An antibody Fv against a Bradyrhizobium DUF6894 family protein

The starting design is an antibody Fv that lies across strands and loops of its target, a DUF6894 family protein from an unclassified Bradyrhizobium. All structures and binding outcomes here come from prediction, not measurement.

Target: MIRYYFDVVIDDDVTVDEEGELLLDVGSARQEASRTLAEIARDDLRLERTIAHLSIIMRTAKGPVCEVIFEWDPKSLQ

Starting design: VH: EVTLKESGPALVKPTQTLTLTCTFSGFLNDRQIGTLGWIRQPPGKALEWLANINYKDEKHYNPSLKNRLTISKDTSKNQVVLTMTNMDPVDTATYYCARARRLIFEVWGQGTMVTVSS VL: DIQMTQSPSSLSASVGDRVTITCLASEDILTLLAWYQQKPGKAPKLLIYAANFLASGVPSRFSGSGSGTDYTLTISSLQPEDFATYYCQQHYSRSLTFGGGTKVEIK

The predicted pose of the binder on its target:
């Protein structure tokens, strides 16, 4: 089990995760990040907000591990 | 793909106002643009950030230059315009337009050299 | 504003050398630090963001590290095309600031 931190990036704003979550491995952490991104994107569409960039920077105690980026479908843009 | 091109005068006299235009292409819509910004570099010196404007028309300026800078966007023309008042020879620099996400400049124009002299 | 201090301001190195460049922030920037490469007459090119993520198409000989206020760019085996000036930039604050640059020259 490793503690992963999920910093949410919306446009130019970063919300730092100070608590983190104990997860089995990086694969489990990527799945958690992807689920969170999908929820944020769904809420953005439902509330008719416009987000240009949505990602999560995954960190451990040793620093950043990867960035998971939500890509918008061109057909869903107007 | 995504391209940015700066245009404006090569020579400006002291006290005049500089107007620079960044023409962008390769984006499907405003949301994909994210943020466009201006960065300058005096000959042989470091990069200096000037201003940013995002797709929501939110604007941020270098605090030391804020009173001299105005940034605006015309999405119908695919342009971002920077105006800098009261030009001085120390403002001689290459001016770059760049596209940012997360405040990281991922795509840069080729830059345009502006010389301020009598 | 967050002041970024780069060192050294210049260095001379040979092809194959390991090169290390440092960037100090005046306050904690939470690993939100980018590195750019600039060749003479050209626009800067993004190399690294968030301290250690390589941008698309950047060779693996480039790596970044650091946390808090202290950050490092490393070129593991210097190539002829790596002679350039390198800039750090914090992307934590909306008042963006760059380091003073490090010129890497042929020895």
């Amino acid at each position: 089990m490793i503690r992963y931190y999920f910093d949410v990036v919306i446009d130019d704003d970063v919300t730092v995760d100070e608590e983190g979550e104990l997860l089995l491995d990086v694969g489990s952490a990527r799945q958690e990040a992807s689920r969170t991104l999908a929820e944020i994107a769904r809420d953005d569409l439902r509330l008719e907000r416009t987000i240009a960039h949505l990602s999560i920077i995954m960190r451990t105690a040793k620093g950043p591990v990867c960035e998971v980026i939500f890509e918008w479908d061109p057909k869903s843009l107007q | 793909e995504v391209t940015l091109k700066e245009s404006g005068p090569a020579l400006v006299k002291p006290t005049q106002t500089l107007t620079l235009t960044c023409t962008f292409s390769g984006f499907l819509n405003d949301r994909q643009i994210g943020t466009l910004g201006w960065i300058r570099q005096p000959p042989g010196k470091a990069l200096e950030w000037l201003a940013n404007i995002n797709y929501k028309d939110e604007k941020h300026y270098n605090p030391s230059l804020k009173n001299r800078l105005t940034i605006s966007k015309d999405t119908s023309k695919n342009q971002v315009v920077l105006t800098m008042t009261n030009m001085d020879p120390v403002d001689t620099a290459t001016y770059y337009c760049a596209r940012a996400r997360r405040l990281i400049f991922e795509v840069w124009g080729q830059g345009t050299m502006v010389t301020v002299s009598s | 504003d967050i002041q970024m201090t780069q060192s050294p301001s210049s260095l001379s190195a040979s092809v194959g050398d390991r090169v290390t460049i440092t960037c100090l922030a005046s306050e904690d920037i939470l690993t939100l630090l980018a590195w750019y490469q600039q060749k003479p007459g050209k626009a800067p090119k993004l190399l690294i963001y968030a301290a250690n993520f390589l941008a698309s198409g950047v060779p693996s000989r480039f790596s970044g590290s650091g946390s808090g206020t202290d950050y490092t760019l490393t070129i593991s085996s210097l190539q002829p095309e790596d002679f350039a000036t390198y800039y750090c930039q914090q992307h934590y604050s909306r008042s963006l600031t760059f380091g003073g640059g490090t010129k890497v020259e042929i020895k």

Numbering is sequential along each chain. The heavy chain meets the target loops around D12 and A52, while the light chain covers target D13, V14, V16 and the stretch from P64 to E67. Each variant is built on the current lead, initially this design.

The first variant carries heavy-chain R31T and light-chain N52S, and predicted binding rises. Threonine keeps the contact with target A52 but gives up arginine's salt bridge to D44, and serine loses a hydrogen bond to the target's P64 backbone. These losses do not explain the gain. The variant becomes the current lead.

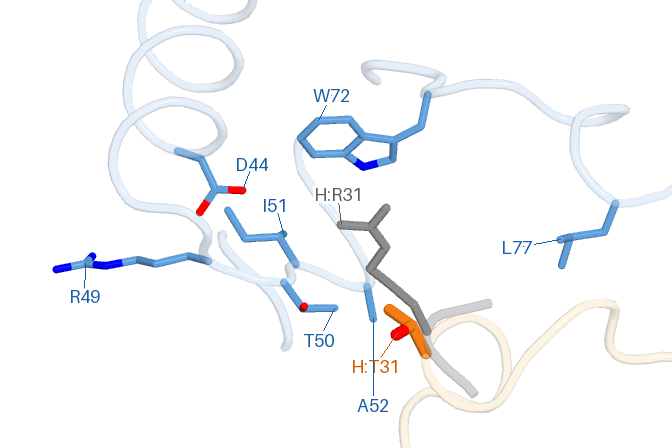
Heavy-chain R31T, old side chain gray and new orange, with target residues including D44 and A52 in blue. The close-ups each come from a single predicted structure, whose polar contacts are dashed; the text follows the consensus of the predictions, so the two can differ.

Following light-chain F53Y/R94K, modelled binding is sharply reduced. In the lead, F53 rests against target I57 and P64 through E67, and R94 pairs with target D13. An added hydroxyl may suit that largely nonpolar patch poorly, but the variant cannot be placed reliably enough to tell.

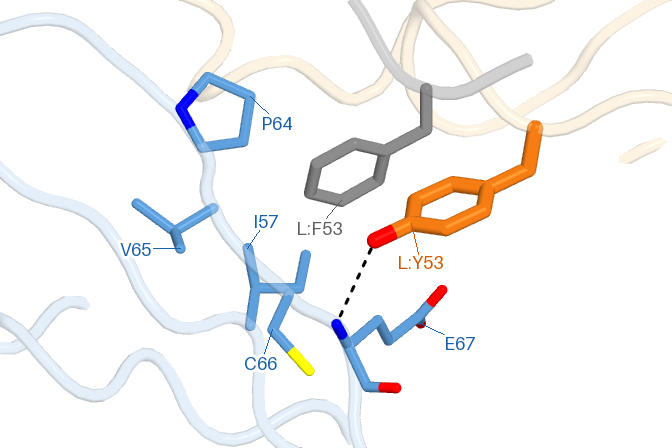
Light-chain F53Y with target I57 and P64 through E67.

Given heavy-chain G34K/Y55W, the antibody is expected to bind far worse. G34 only grazes target A52, while Y55 hydrogen-bonds to target D11 and the T50 backbone. There may be no room for lysine in place of glycine, although the new arrangement is uncertain.

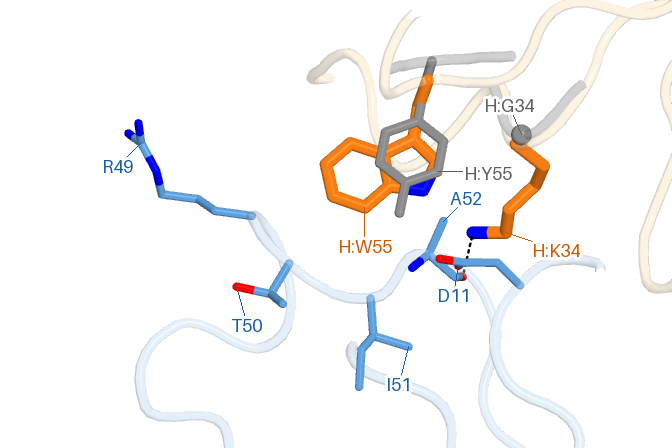
Heavy-chain G34K/Y55W with target D11, T50 and A52.

Under heavy-chain T31N/R101F and light-chain Y49N, the predicted interface becomes much weaker. Beforehand, T31 touches target A52, R101 skirts target D12 and H53, and the framework residue Y49 hydrogen-bonds to target E67. A short asparagine might not reach E67, but no dependable structure is available to assign blame.

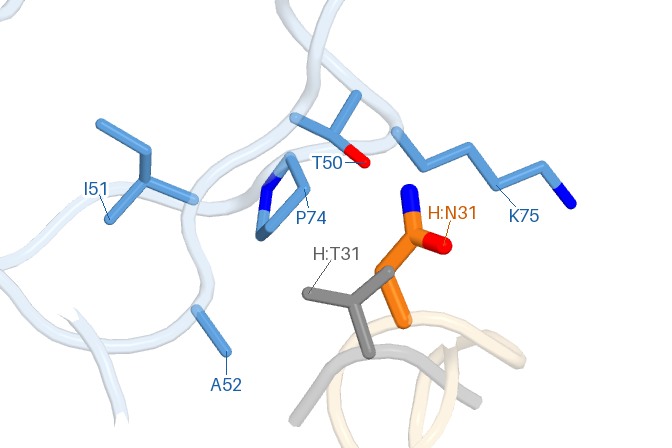
Heavy-chain T31N with target T50, I51 and A52.

Heavy-chain R102K with light-chain L30I barely alters computed affinity. Lysine keeps the positive charge, the salt bridge to target E67 and the backbone hydrogen bond to target D12. Isoleucine covers target V16 as leucine does. Neither mutation is carried forward.

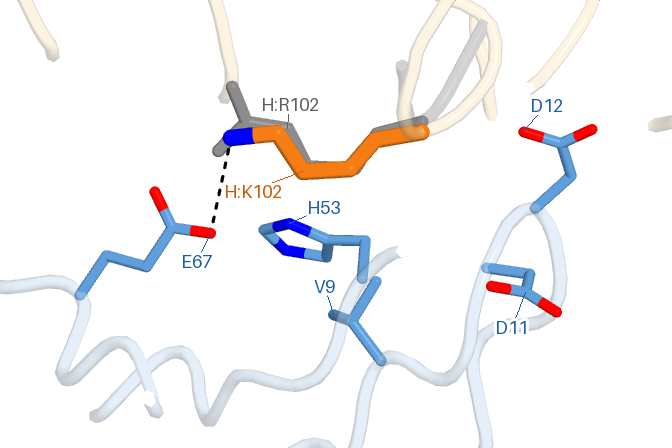
Heavy-chain R102K with target V9, D12, H53 and E67.

Introducing heavy-chain Y55K and light-chain F53Y greatly lowers predicted binding. The mutations remove the ring beside target D11 and A52 and add a hydroxyl to the ring over target P64, leaving no trustworthy model of the complex. F53Y now features in two large losses, which makes it suspect, though it never appears alone.

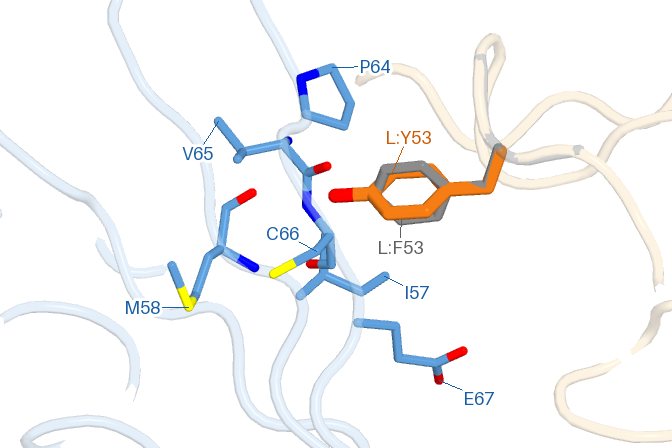
Light-chain F53Y, laid onto the earlier design's pose, with target I57 and P64 through E67.

With heavy-chain N29Y/R102H and light-chain S52V, modelled binding holds steady. Y29 newly reaches target P74 and Q78, and V52 settles against target P64. H102 loses the salt bridge to target E67, but heavy-chain R101 takes it over, perhaps compensating. The lead is unchanged.

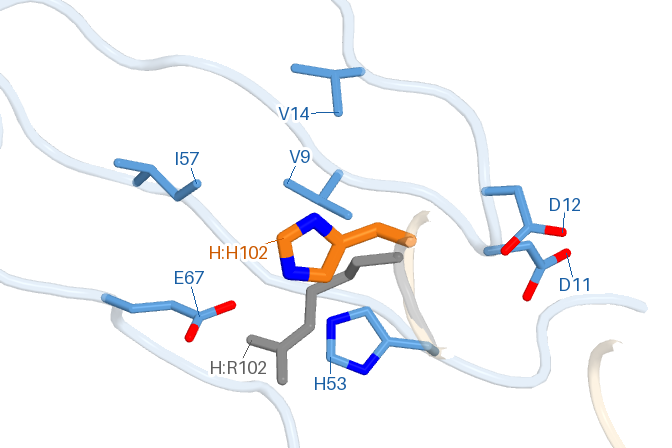
Heavy-chain R102H with target V9, D12, H53 and E67.

After heavy-chain Y55I and light-chain R94D, predicted binding is reduced. Isoleucine still fits against the target loop but cannot make tyrosine's hydrogen bonds to D11 and T50. Aspartate removes the salt bridge to target D13 and brings negative charge toward an acidic stretch. Either could account for the loss.

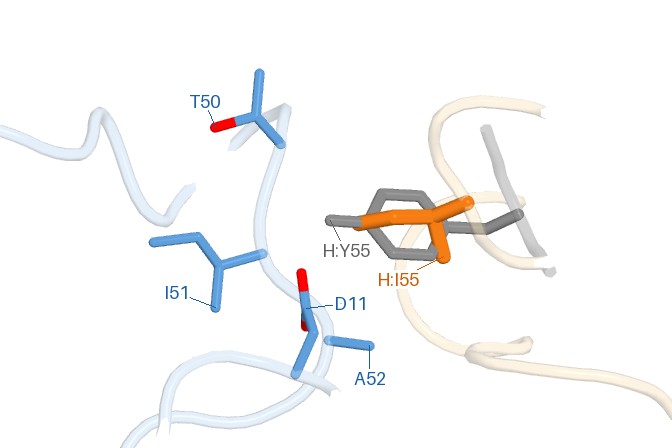
Heavy-chain Y55I with target D11, T50, I51 and A52.

Given light-chain T31Y/R94H, the antibody is expected to bind far better. Where threonine touches only target P64, tyrosine spreads across D7, I57, R59 and P64 and hydrogen-bonds to D7. H94 replaces the salt bridge to target D13 with a hydrogen bond. The ring's broader coverage is the likelier cause, though the two mutations are not separated. This becomes the current lead.

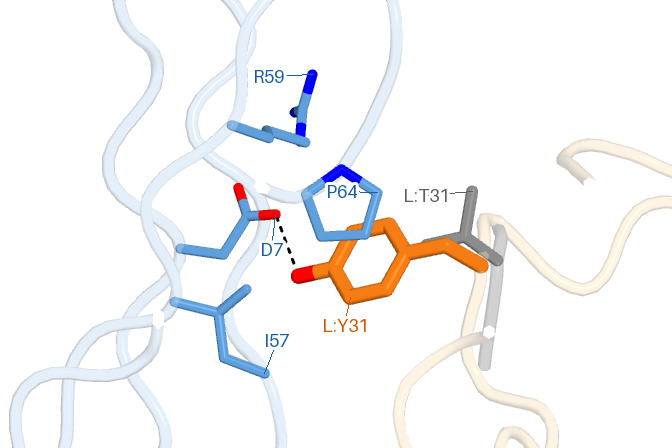
Light-chain T31Y with target D7, I57, R59 and P64.

Under heavy-chain T31I/Y55W/L103N, the computed interface is about as strong as before, and the lead stays. I31 reaches target R49, while W55 rests on target T50 without tyrosine's hydrogen bonds. N103 keeps the hydrogen bond to target D12, presumably because that bond uses the antibody's backbone.

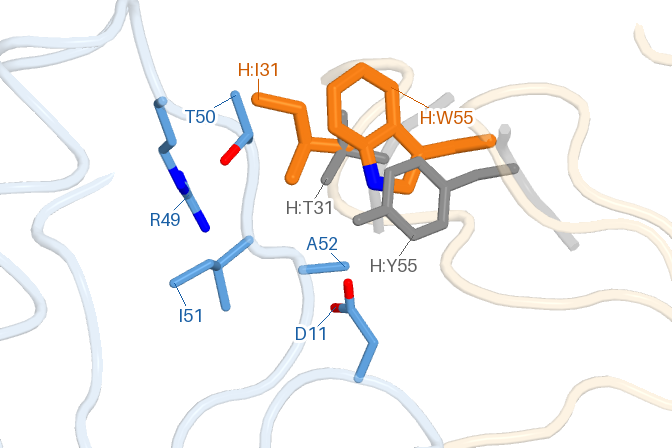
Heavy-chain T31I/Y55W with target D11 and R49 through A52.

Heavy-chain T31I/Q32D with light-chain F53L increases predicted affinity. Isoleucine extends threonine's contacts with target T50 and A52 to R49 and I51. D32 forms a salt bridge with target R49, where glutamine has no lasting partner. The smaller L53 keeps target P64, V65 and C66 but releases I57 and E67. A closer grip on the R49 loop plausibly outweighs these losses and some hydrogen bonds lost elsewhere. All three mutations enter the current lead.

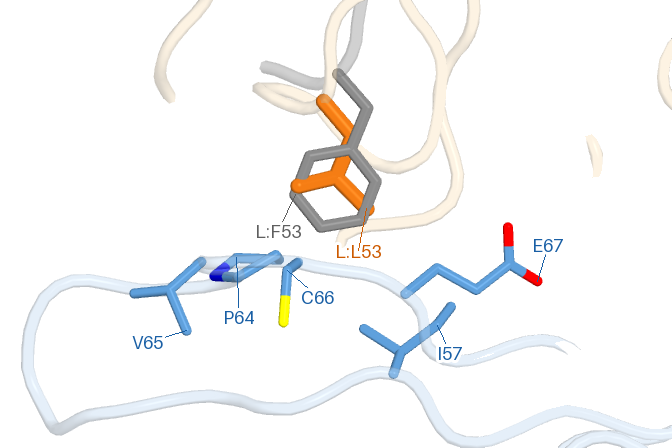
Light-chain F53L with target I57 and P64 through E67.

With heavy-chain Y55W and light-chain S52G/H94K, modelled binding holds steady, so the lead remains. W55 again drops tyrosine's hydrogen bonds, and G52 loses the one serine now makes to the target's P64 backbone. K94 trades contact with target D12 for a salt bridge to D13, possibly offsetting this. Tolerance of Y55W in two variants points toward heavy-chain G34K as the cause of their earlier joint loss.

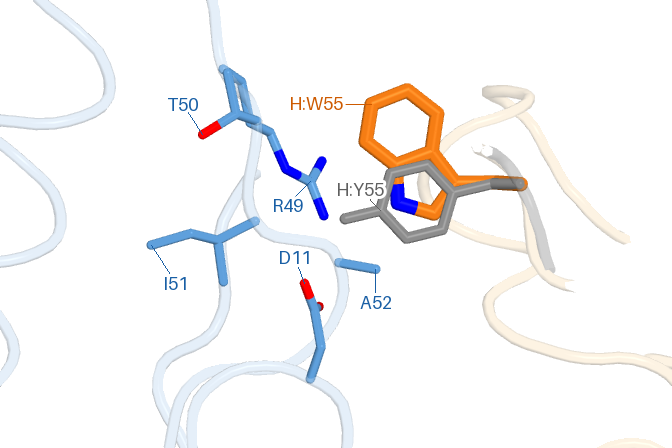
Heavy-chain Y55W with target D11, T50 and A52.

Following heavy-chain D32E and light-chain L30I/L53N, computed binding is reduced. E32 preserves the salt bridge to target R49, but I30 scarcely reaches target V16, and N53 retains only target C66. Since L30I is tolerated in an earlier variant, the likelier problem is polar asparagine giving up leucine's packing against target P64 and V65.

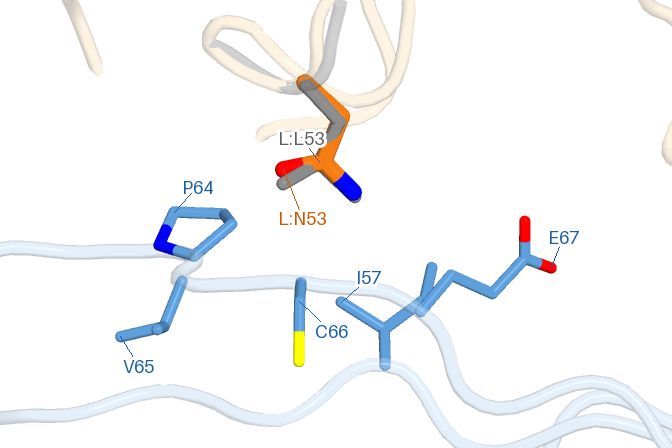
Light-chain L53N with target P64, V65 and C66.

Given heavy-chain L28A and light-chain H94K, the antibody is expected to bind much as before. Neither leucine nor alanine at position 28 holds a contact in this setting. K94 again swaps target D12 for a salt bridge to D13 without evident benefit, and neither mutation is kept.

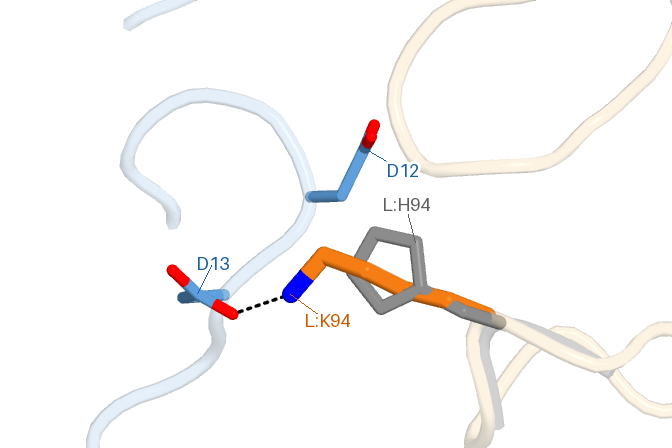
Light-chain H94K with target D12 and D13.

Under heavy-chain R102W and light-chain L30G, the predicted interface is neither clearly stronger nor weaker. Tryptophan loses the pairing with target E67 but lies against V9, D12, V14 and I57, while heavy-chain R101 again picks up E67. Glycine abandons target V16. Gains and losses may cancel, and the lead stands.

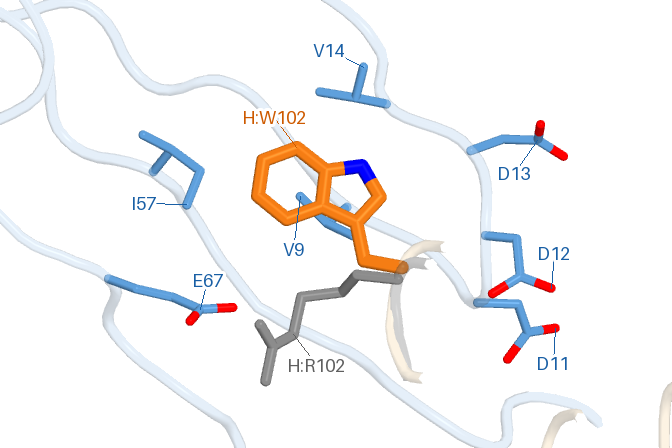
Heavy-chain R102W with target V9, D12, V14, I57 and E67.

Light-chain L30W/Y31F makes little difference to computed affinity and is not retained. Lacking the hydroxyl, F31 loses the hydrogen bond to target D7, along with contact to I57, but stays against R59 and P64. W30 keeps target V16 and adds E18. The ring at position 31 may matter more than its hydroxyl, unless the new contacts mask a cost.

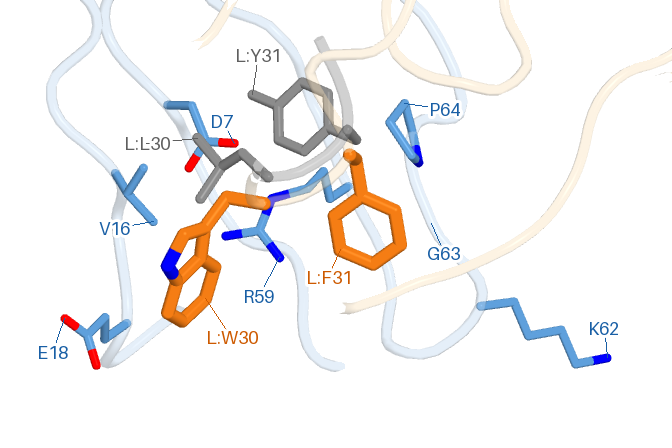
Light-chain L30W/Y31F with target D7, V16, E18, R59 and P64.

Introducing heavy-chain R102G and light-chain L32F leaves predicted binding essentially intact, and the lead unchanged. Glycine sheds all of arginine's side-chain contacts yet keeps the backbone hydrogen bond to target D12. Heavy-chain R101 once more pairs with target E67, which may explain the tolerance. F32 covers target V14 as leucine does.

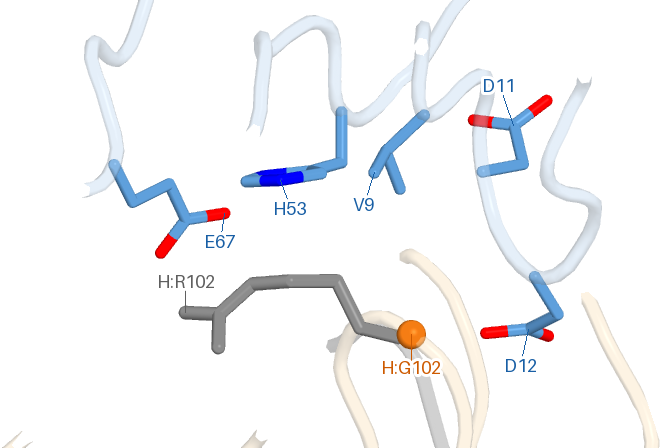
Heavy-chain R102G with target V9, D12, H53 and E67.

The best design overall differs from the start by heavy-chain R31I/Q32D and light-chain T31Y/N52S/F53L/R94H. It is predicted to bind far better than the start, and its interface is modelled with confidence.

Best design: VH: EVTLKESGPALVKPTQTLTLTCTFSGFLNDIDIGTLGWIRQPPGKALEWLANINYKDEKHYNPSLKNRLTISKDTSKNQVVLTMTNMDPVDTATYYCARARRLIFEVWGQGTMVTVSS VL: DIQMTQSPSSLSASVGDRVTITCLASEDILYLLAWYQQKPGKAPKLLIYAASLLASGVPSRFSGSGSGTDYTLTISSLQPEDFATYYCQQHYSHSLTFGGGTKVEIK

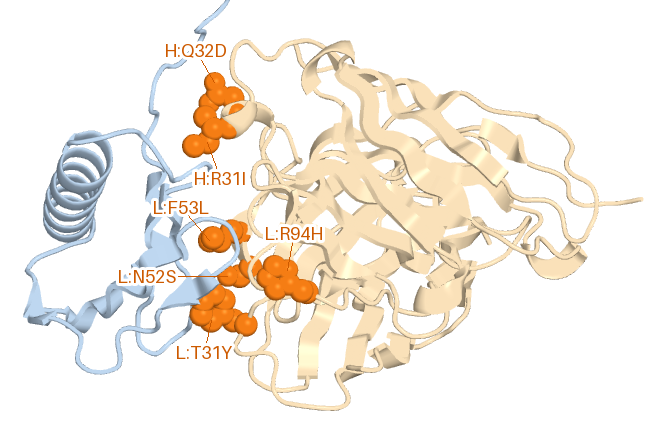
The whole final complex, target pale blue and antibody pale orange, with side chains that differ from the start as orange spheres.

Against this target, the predictions favor an aromatic ring at light-chain 31, over target R59 and P64, and a nonpolar leucine or phenylalanine at light-chain 53, over P64 through C66. At the target's R49 loop, they favor heavy-chain isoleucine 31 beside an acidic residue at 32, with tyrosine or tryptophan at 55. Heavy-chain 102 and 103 hold target D12 through their backbones, and 102 accepts very different side chains, with either it or R101 supplying a positive charge for target E67. Light-chain 30 and 52 are also permissive, and light-chain 94 accepts histidine or lysine.

The predictions disfavor tyrosine or asparagine at light-chain 53, aspartate at light-chain 94, lysine at heavy-chain 34, and lysine or isoleucine at heavy-chain 55. They also suggest caution in replacing heavy-chain R101 and light-chain Y49 together. Because every variant combines mutations, each of these preferences remains an inference.